# Nanobody variants against a Vibrionales protein-tyrosine-phosphatase

This site on a Vibrionales protein-tyrosine-phosphatase posed a problem of mixed chemistry. Its helices, strands and loops placed nonpolar side chains among acidic and basic ones, so a binder had to cover greasy surface without stranding charges away from water.

Target: MDNKRRSILIVCMGNICRSPLAEAVLRQKAQQCGIDLTVESAGTVNFQVGKAPDPKAVFVANQRGLVMSGMRARQICVEDFEKFDFIFASDKANLADLVDICPAEYRYKLSLFLAHSHIGVTEIPDPYQGNVRKFEQVLELIDSGAQDIIEYISKYDQFKESEMRLCVTT

Starting nanobody: EVQLVESGGGLVQPGGSLTLSCAASGSIFGINIMAWYRQAPGKKRELVAGIRLGRITKYMDSVKGRFTISRDNAKNSVYLQMNSLRAEDTAVYYCAARQGWSWDKTYWGQGTLVTVSS

Here is the predicted structure of the unmutated complex.
Amino acid sequence: MDNKRRSILIVCMGNICRSPLAEAVLRQKAQQCGIDLTVESAGTVNFQVGKAPDPKAVFVANQRGLVMSGMRARQICVEDFEKFDFIFASDKANLADLVDICPAEYRYKLSLFLAHSHIGVTEIPDPYQGNVRKFEQVLELIDSGAQDIIEYISKYDQFKESEMRLCVTT
Amino acid sequence: EVQLVESGGGLVQPGGSLTLSCAASGSIFGINIMAWYRQAPGKKRELVAGIRLGRITKYMDSVKGRFTISRDNAKNSVYLQMNSLRAEDTAVYYCAARQGWSWDKTYWGQGTLVTVSS
């Protein structure tokens, strides 16, 4: 068992819609599963720095009992690539922006939030300037992807001989 | 797709040392586990050493203190420093990598032979 606390950074463009929702969902799921997990979010741009999450994001989060109070947008910095174990981009454009600034030694930490989800969608649509229904759809995708991530961390985040042999045979 | 290429195998005397290398190429994002396995003739393939998240290591008991796994994340390469080699370390050594959190996506190299004989 690895006793070290795991850390996740979720990234979208402005850090007011998609990534704060993903942060809230992952934090809640980790708490429900008893997983000691550090979760933060950030944006690729600075236009929104210091702002609270979009009011429609807050609204849909509240309907699901998700806590977003105190969140403020920030821009990702180079130190984040060392600090976090996993860095999830919301879409391919966000991933490309991250690849451009990420030191080569940390690029292995980057992937799409939905990269290996079972729902057949690999990108989280940007709901910015959309209606509440659009934000609800985005939250459903985030919830599904977050569930997959939590299951990975909780069940198979260990290095075991039997698990490696099973992967080879299946 | 991820491709793994091992190198560094060879013939060495008991007590000697070798360094195995494995370079990953292709779609390398999200490779958070790399490992070395070995398979001796007539034996099952077994985990020798693994490295997770670039820093968390695990070793089979018989190699602890003799073998060291390390990873160069910039080159997407993993190394196995093997010291104090014994005849029972003779095997084909395989590099393995797991990408992302997929349970059934393990990539394998073709192997490199290590022979320890007096």
């Amino acid at each position: 068992m690895d006793n070290k606390r795991r850390s996740i950074l979720i990234v979208c463009m402005g850090n007011i819609c998609r990534s704060p929702l993903a942060e809230a969902v992952l934090r809640q799921k980790a708490q429900q599963c008893g997983i000691d997990l550090t979760v933060e979010s950030a944006g690729t741009v600075n236009f929104q720095v210091g702002k609270a999450p979009d009011p429609k994001a807050v609204f849909v989060a509240n309907q699901r009992g998700l806590v977003m109070s105190g969140m403020r947008a920030r821009q990702i910095c180079v130190e984040d690539f060392e600090k976090f174990d996993f860095i999830f981009a919301s879409d391919k454009a966000n991933l490309a922006d991250l690849v451009d600034i990420c030191p080569a030694e940390y690029r292995y930490k980057l992937s799409l939030f939905l990269a290996h989800s079972h729902i057949g969608v690999t990108e989280i649509p940007d709901p910015y300037q959309g209606n509440v229904r659009k934000f609800e759809q985005v939250l459903e995708l985030i919830d599904s992807g977050a569930q997959d991530i939590i299951e990975y961390i909780s069940k198979y985040d260990q290095f075991k001989e039997s698990e490696m042999r099973l992967c080879v045979t299946t | 797709e991820v491709q793994l290429v091992e190198s560094g195998g060879g013939l060495v005397q008991p007590g000697g040392s070798l360094t195995l290398s494995c370079a990953a190429s292709g779609s390398i994002f999200g490779i958070n586990i790399m490992a070395w396995y070995r398979q001796a003739p007539g034996k099952k393939r077994e985990l020798v050493a693994g490295i997770r998240l670039g820093r968390i290591t695990k070793y089979m008991d018989s190699v602890k203190g003799r073998f060291t796994i390390s990873r160069d994340n910039a080159k997407n390469s993993v190394y196995l420093q093997m010291n104090s080699l014994r005849a029972e370390d003779t095997a084909v050594y395989y590099c393995a990598a797991r990408q992302g959190w997929s349970w059934d996506k393990t990539y394998w190299g073709q192997g490199t032979l290590v022979t320890v004989s007096s």

All structures and binding outcomes here were computed, and none was tested experimentally. Numbering is sequential along each chain and follows no antibody scheme. The starting nanobody had no reliable modelled placement on the target.

## 1. Lys105Phe

Lys105Phe, in the binder's CDR3, greatly increased predicted affinity. The complex became well defined, with the new ring against target Phe159. An aromatic partner probably suited that nonpolar side chain better than a flexible, charged lysine. This mutant became the current lead.

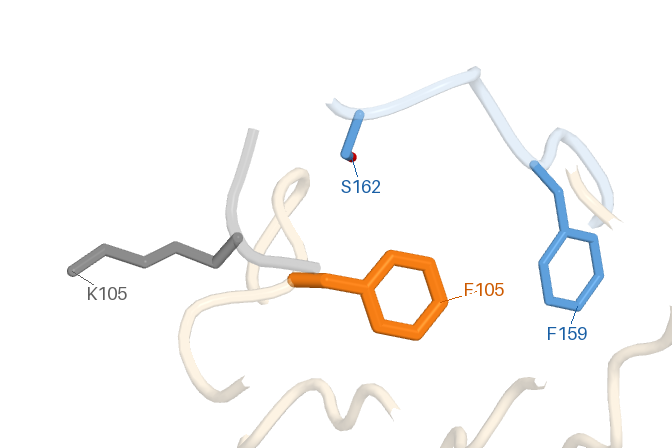
Lys105Phe, with the old side chain in gray, the new one in orange, and target Phe159 and Ser162 in blue. Throughout, dashed lines are the polar contacts of just the one model drawn; the description keeps to bonds found in a majority of the models.

## 2. Trp101His

Trp101His, also in CDR3, brought a large predicted loss. Tryptophan had nestled among target Phe88, Phe113, Leu114, His116, Ser117, Asp148, Ile149 and Tyr152, hydrogen-bonding to the backbone of Leu112 and Phe113. With histidine, no dependable complex emerged, presumably because the smaller, more polar ring could not fill this pocket.

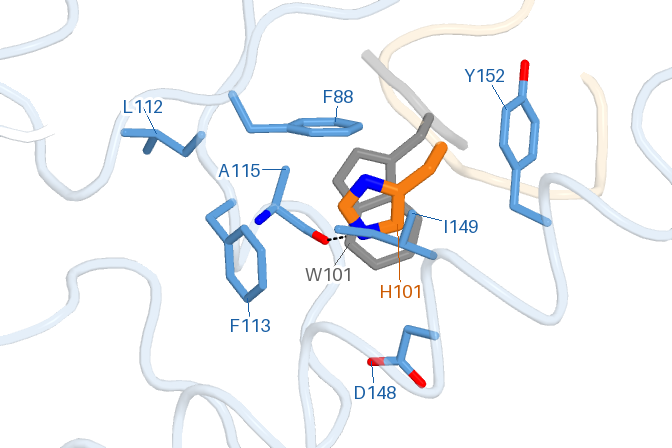
Trp101His among target Phe88, Leu112, Phe113, Ile149 and Tyr152.

## 3. Ile56His

Predicted binding was sharply reduced by Ile56His in CDR2. Isoleucine had made no persistent target contact, and histidine only grazed target Asp2. Binder Leu53 traded its backbone hydrogen bond to target Tyr108 for packing, while binder Ala74 lost contact with target Ala104. The cost may therefore have been indirect.

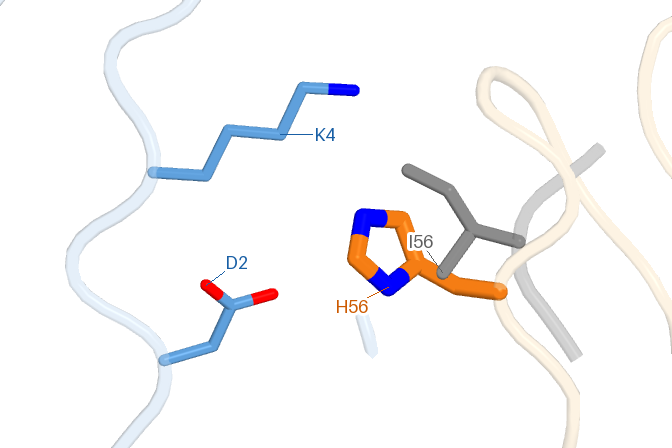
Ile56His with target Asp2 and Lys4.

## 4. Gln99Met

With Gln99Met in CDR3, the modelled interaction got much weaker. The glutamine's backbone had hydrogen-bonded to target His116, whereas the mutant could not be placed reliably. Methionine has the same backbone groups, so that contact alone did not explain the loss.

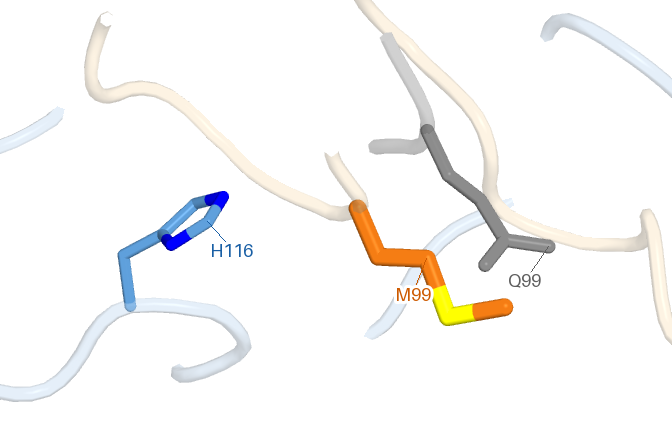
Gln99Met beside target His116.

## 5. Trp101Thr

Trp101Thr decreased predicted affinity steeply and left the binding mode unresolved. A short, branched threonine probably could not span the space between target Phe88, Ile149 and Tyr152 as the indole had, or reach the same backbone partners.

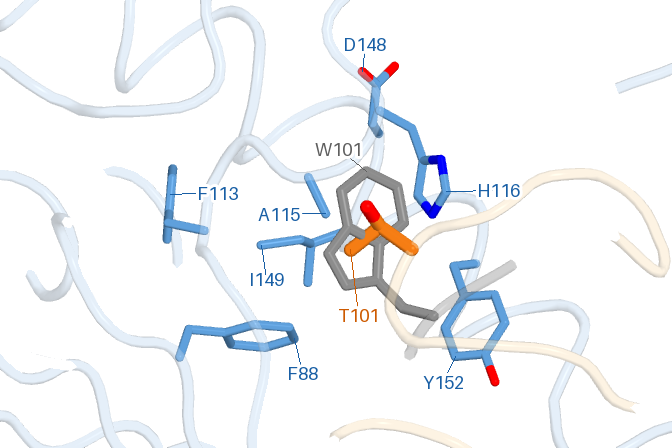
Trp101Thr with target Phe88, Phe113, His116, Ile149 and Tyr152.

## 6. Gly30Asp

The CDR1 replacement Gly30Asp caused a large predicted loss. Glycine had formed a main-chain hydrogen bond with the backbone of target Arg107, and the mutant had no settled orientation. So close an approach may have left little room for a side chain, even an acidic one near arginine.

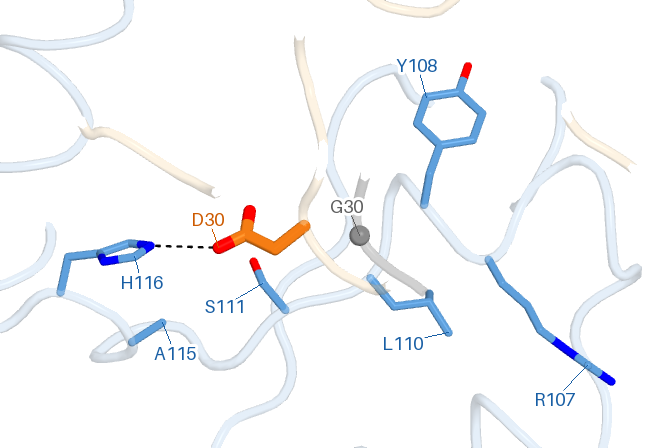
Gly30Asp near target Arg107, Tyr108, Leu110 and Ser111.

## 7. Trp103Tyr

Trp103Tyr in CDR3 reduced predicted binding. Tryptophan had lain across target Glu151, Tyr152 and Lys155. Tyrosine kept the packing against Tyr152 and hydrogen-bonded to the backbone of Glu151 and Tyr152, while binder Ala74 lost target Ala104. The new polar contacts apparently did not repay the loss of broad ring coverage.

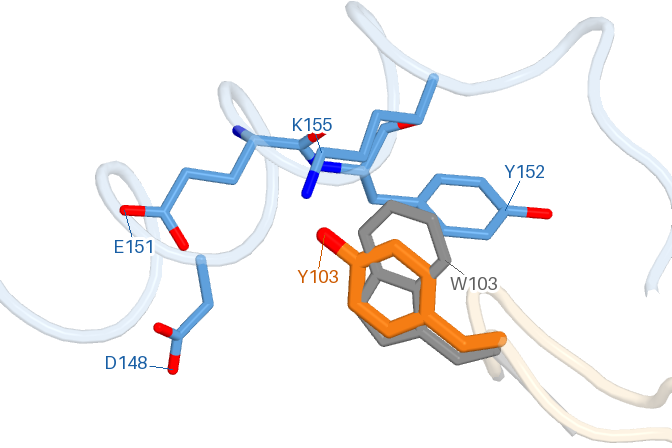
Trp103Tyr alongside target Asp148, Glu151, Tyr152 and Lys155.

## 8. Ile31Leu

Predicted affinity fell sharply with Ile31Leu in CDR1. Isoleucine had only brushed target Tyr108, yet its isomer gave no trustworthy complex. The contacts offered no explanation, although side-chain branching might have mattered to the loop's shape.

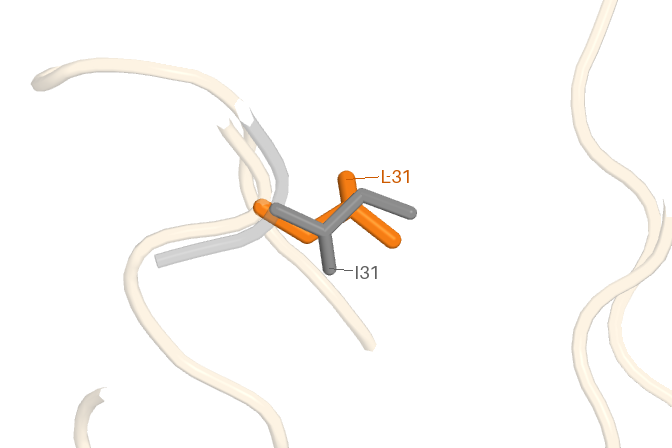
Ile31Leu laid onto the earlier design's pose, with no target residue near enough to draw.

## 9. Asp104Gly

Asp104Gly in CDR3 made the modelled interaction much weaker. Aspartate had formed a salt bridge with target Lys160, and with glycine the nanobody's position became uncertain. Both the missing charge and a looser backbone could have contributed.

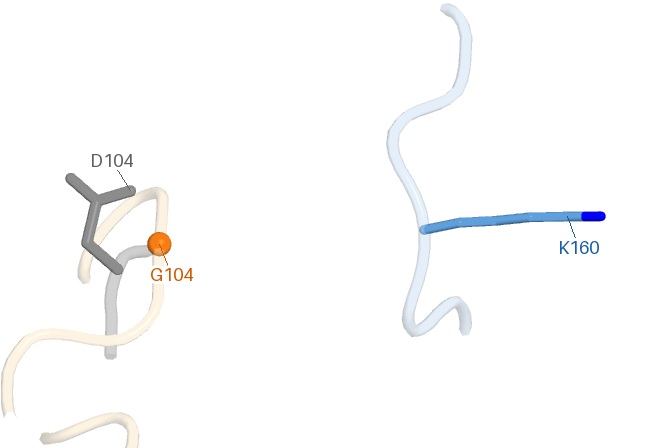
Asp104Gly with target Lys160.

## 10. Ile33Tyr

Ile33Tyr in CDR1 strongly reduced predicted binding. Isoleucine had rested against target Tyr156 and Phe159, while tyrosine retained only Phe159. Binder Arg52 gained a hydrogen bond to the backbone of target Tyr156 but lost its salt bridge to Asp157. The bulky ring may have crowded this corner.

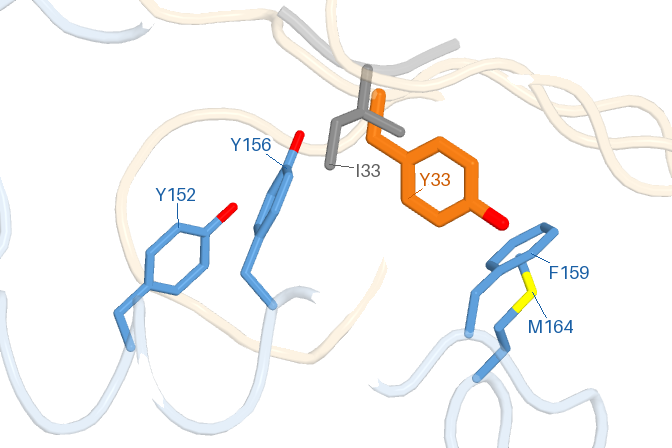
Ile33Tyr among target Tyr152, Tyr156, Phe159 and Met164.

## 11. Trp101Leu

Trp101Leu produced a large predicted loss, with no convincing bound arrangement. Leucine was nonpolar, like target Phe88, Phe113 and Ile149, but lacked the indole's flat surface and NH donor. Hydrophobicity alone seemed insufficient here.

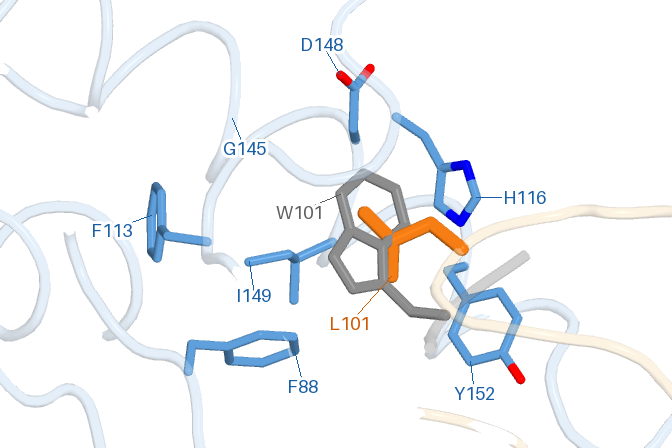
Trp101Leu with target Phe88, Phe113, Gly145, Ile149 and Tyr152.

## 12. Trp101Phe

With Trp101Phe, predicted affinity decreased greatly, and the complex was poorly defined. Phenylalanine preserved aromatic character, but its smaller ring could not hydrogen-bond to the backbone of target Leu112 or Phe113. Together with histidine, threonine and leucine, it suggested that the pocket favored tryptophan's combination of size and donor.

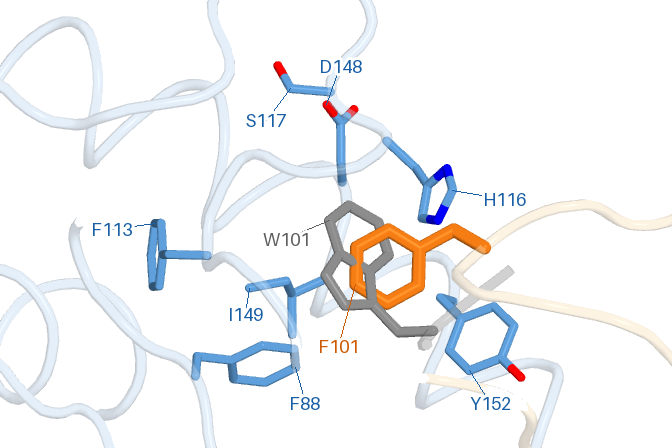
Trp101Phe amid target Phe88, Phe113, His116, Ile149 and Tyr152.

## 13. Ile33Val

Ile33Val improved predicted binding. Where isoleucine had packed against target Tyr156 and Phe159, valine merely skimmed Tyr156, and binder Trp101 lost contact with target Leu114. These sparser contacts did not account for the gain, though the shorter side chain may have eased a tight fit. The current lead became Ile33Val + Lys105Phe.

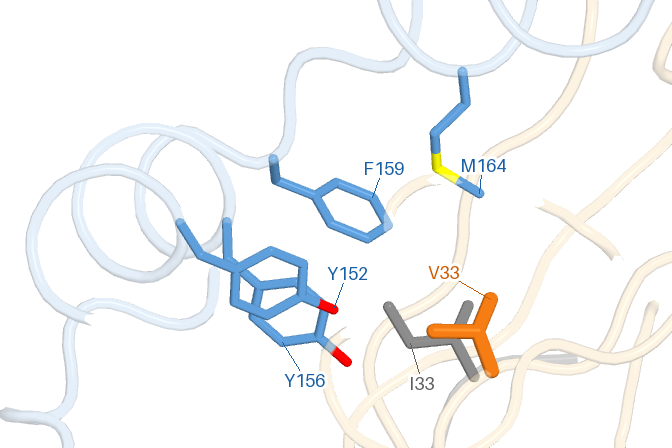
Ile33Val with target Tyr152, Tyr156, Phe159 and Met164.

## 14. Gly54Asp

Gly54Asp in CDR2 weakened the modelled interaction severely. Glycine had made only glancing contact with target Tyr108, and the mutant found no reliable placement. That contact explained little, but the loop may have needed glycine's small size or backbone freedom.

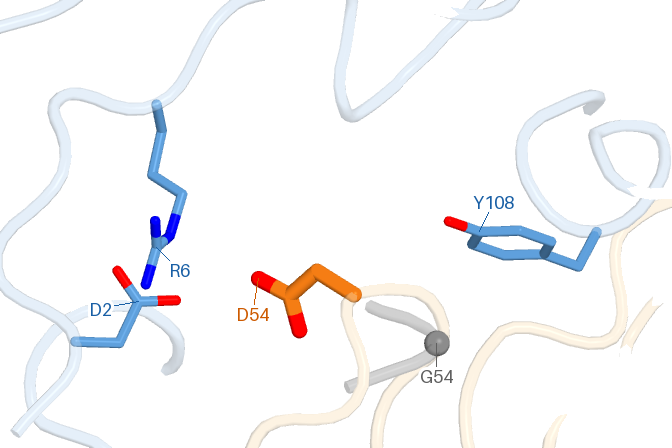
Gly54Asp laid onto the earlier design's pose, with target Asp2, Arg6 and Tyr108.

## 15. Ser102Arg

Ser102Arg in CDR3 led to a large predicted loss. Arginine kept serine's packing against target His116 and added a hydrogen bond to it. The backbone of binder Asn32 gained a hydrogen bond to target Tyr156, and binder Trp101 gained packing against target Phe113 and Leu114. Binder Arg55 moved away from the like charge of target Arg6 but also lost its salt bridge to Asp85. That may have mattered, but these mostly favorable changes left the result unexplained.

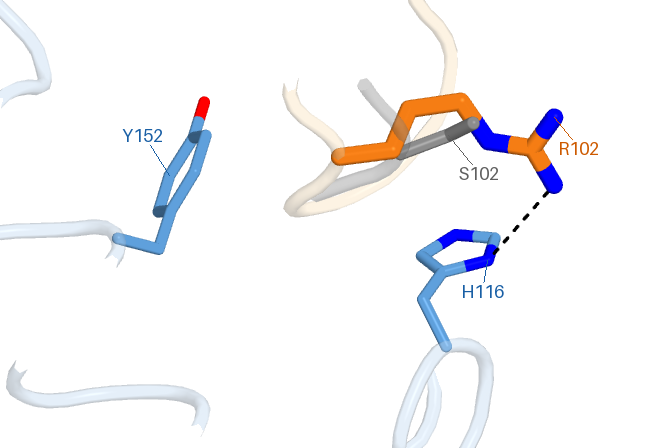
Ser102Arg beside target His116 and Tyr152.

## 16. Ser102His

After Ser102His, predicted binding was greatly reduced. Serine had fitted against target His116, whereas histidine yielded no clear binding mode. As both larger replacements fared poorly, this position probably suited a small residue.

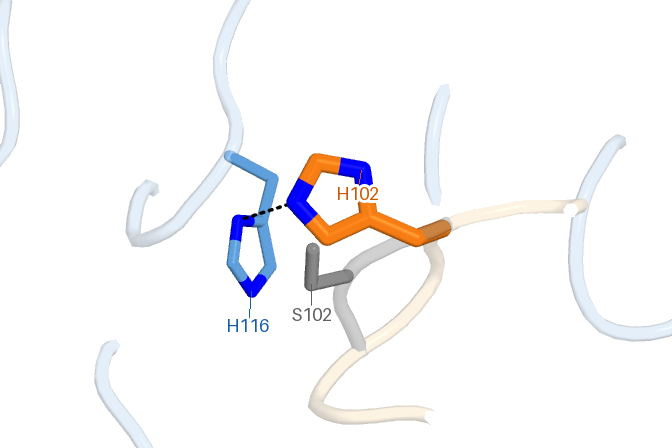
Ser102His with target His116.

## 17. Arg98Lys

Arg98Lys in CDR3 increased predicted affinity. Arginine had scarcely reached target Tyr152, while lysine hydrogen-bonded to the backbone of target Gln158 and Lys160. Binder Tyr37 gained a hydrogen bond to the backbone of target Phe159, binder Lys58 formed a salt bridge with target Asp157, and binder Arg52 shifted its packing from target Tyr156 to Gln158. Since the charge was unchanged, lysine's compact tip probably fitted this loop better. The replacement joined the current lead.

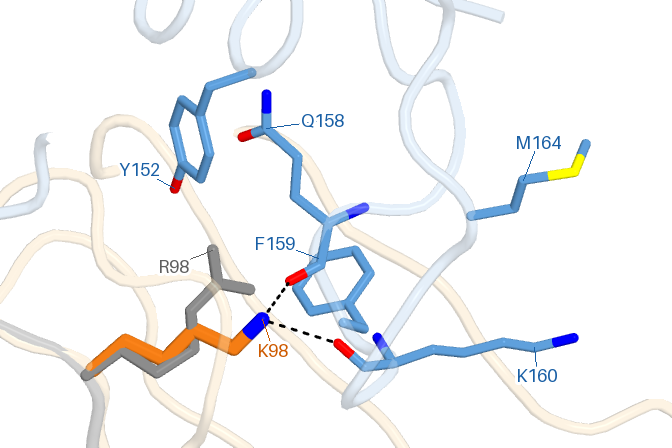
Arg98Lys with target Tyr152, Gln158, Phe159 and Lys160.

## 18. Val33Gly

Val33Gly made the modelled interaction weaker. In the lead carrying Lys98, valine sat against target Phe159, but glycine made no lasting contact. Hydrogen bonds from binder Tyr37 and Lys98 to the backbone of target Phe159 and Lys160, respectively, disappeared, as did packing between binder Trp101 and target Leu114. Some nonpolar bulk seemed necessary to support the target loop, and valine stayed.

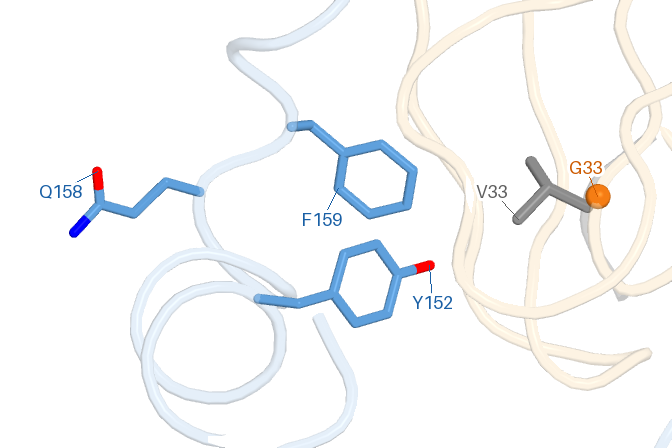
Val33Gly near target Tyr152, Gln158 and Phe159.

## What the predictions favored

The best variant of the series was Ile33Val + Arg98Lys + Lys105Phe, with a well-defined modelled interface and far better predicted binding than the start.

Final nanobody: EVQLVESGGGLVQPGGSLTLSCAASGSIFGINVMAWYRQAPGKKRELVAGIRLGRITKYMDSVKGRFTISRDNAKNSVYLQMNSLRAEDTAVYYCAAKQGWSWDFTYWGQGTLVTVSS

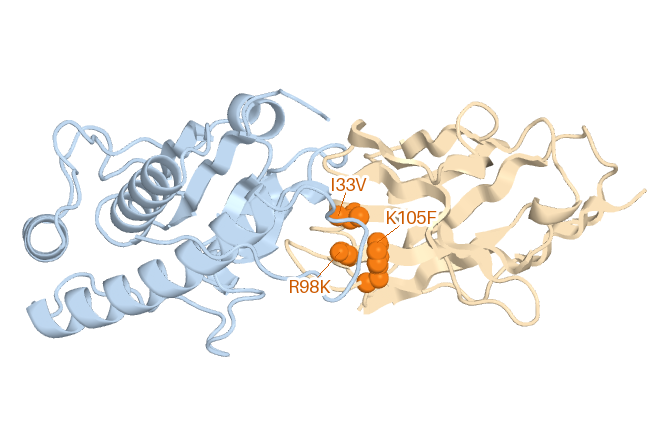
The whole final complex, with the target in pale blue, the binder in pale orange, and side chains that differ from the start as orange spheres.

The predictions favored a binder anchored by CDR3 aromatics: Trp101 in the pocket lined by target Phe88, Phe113, Ile149 and Tyr152, Trp103 across target Glu151 and Tyr152, and Phe105 against target Phe159. Around the target's Phe159 loop, they preferred a modest nonpolar side chain at binder position 33 and lysine at 98 to engage the backbone. Aspartate was preferred over glycine at binder position 104, where it ended up hydrogen-bonded to target Ser162. Binder Arg55 and Lys58 supplied salt bridges to target Asp85 and Asp157.

The models argued against shrinking either interface tryptophan of CDR3, putting aspartate in place of Gly30 or Gly54, enlarging Ser102, or making position 33 bulky or bare. They also favored keeping binder Ile31, Ile56 and Gln99, where sparse side-chain contact with the target did not mean freedom to substitute.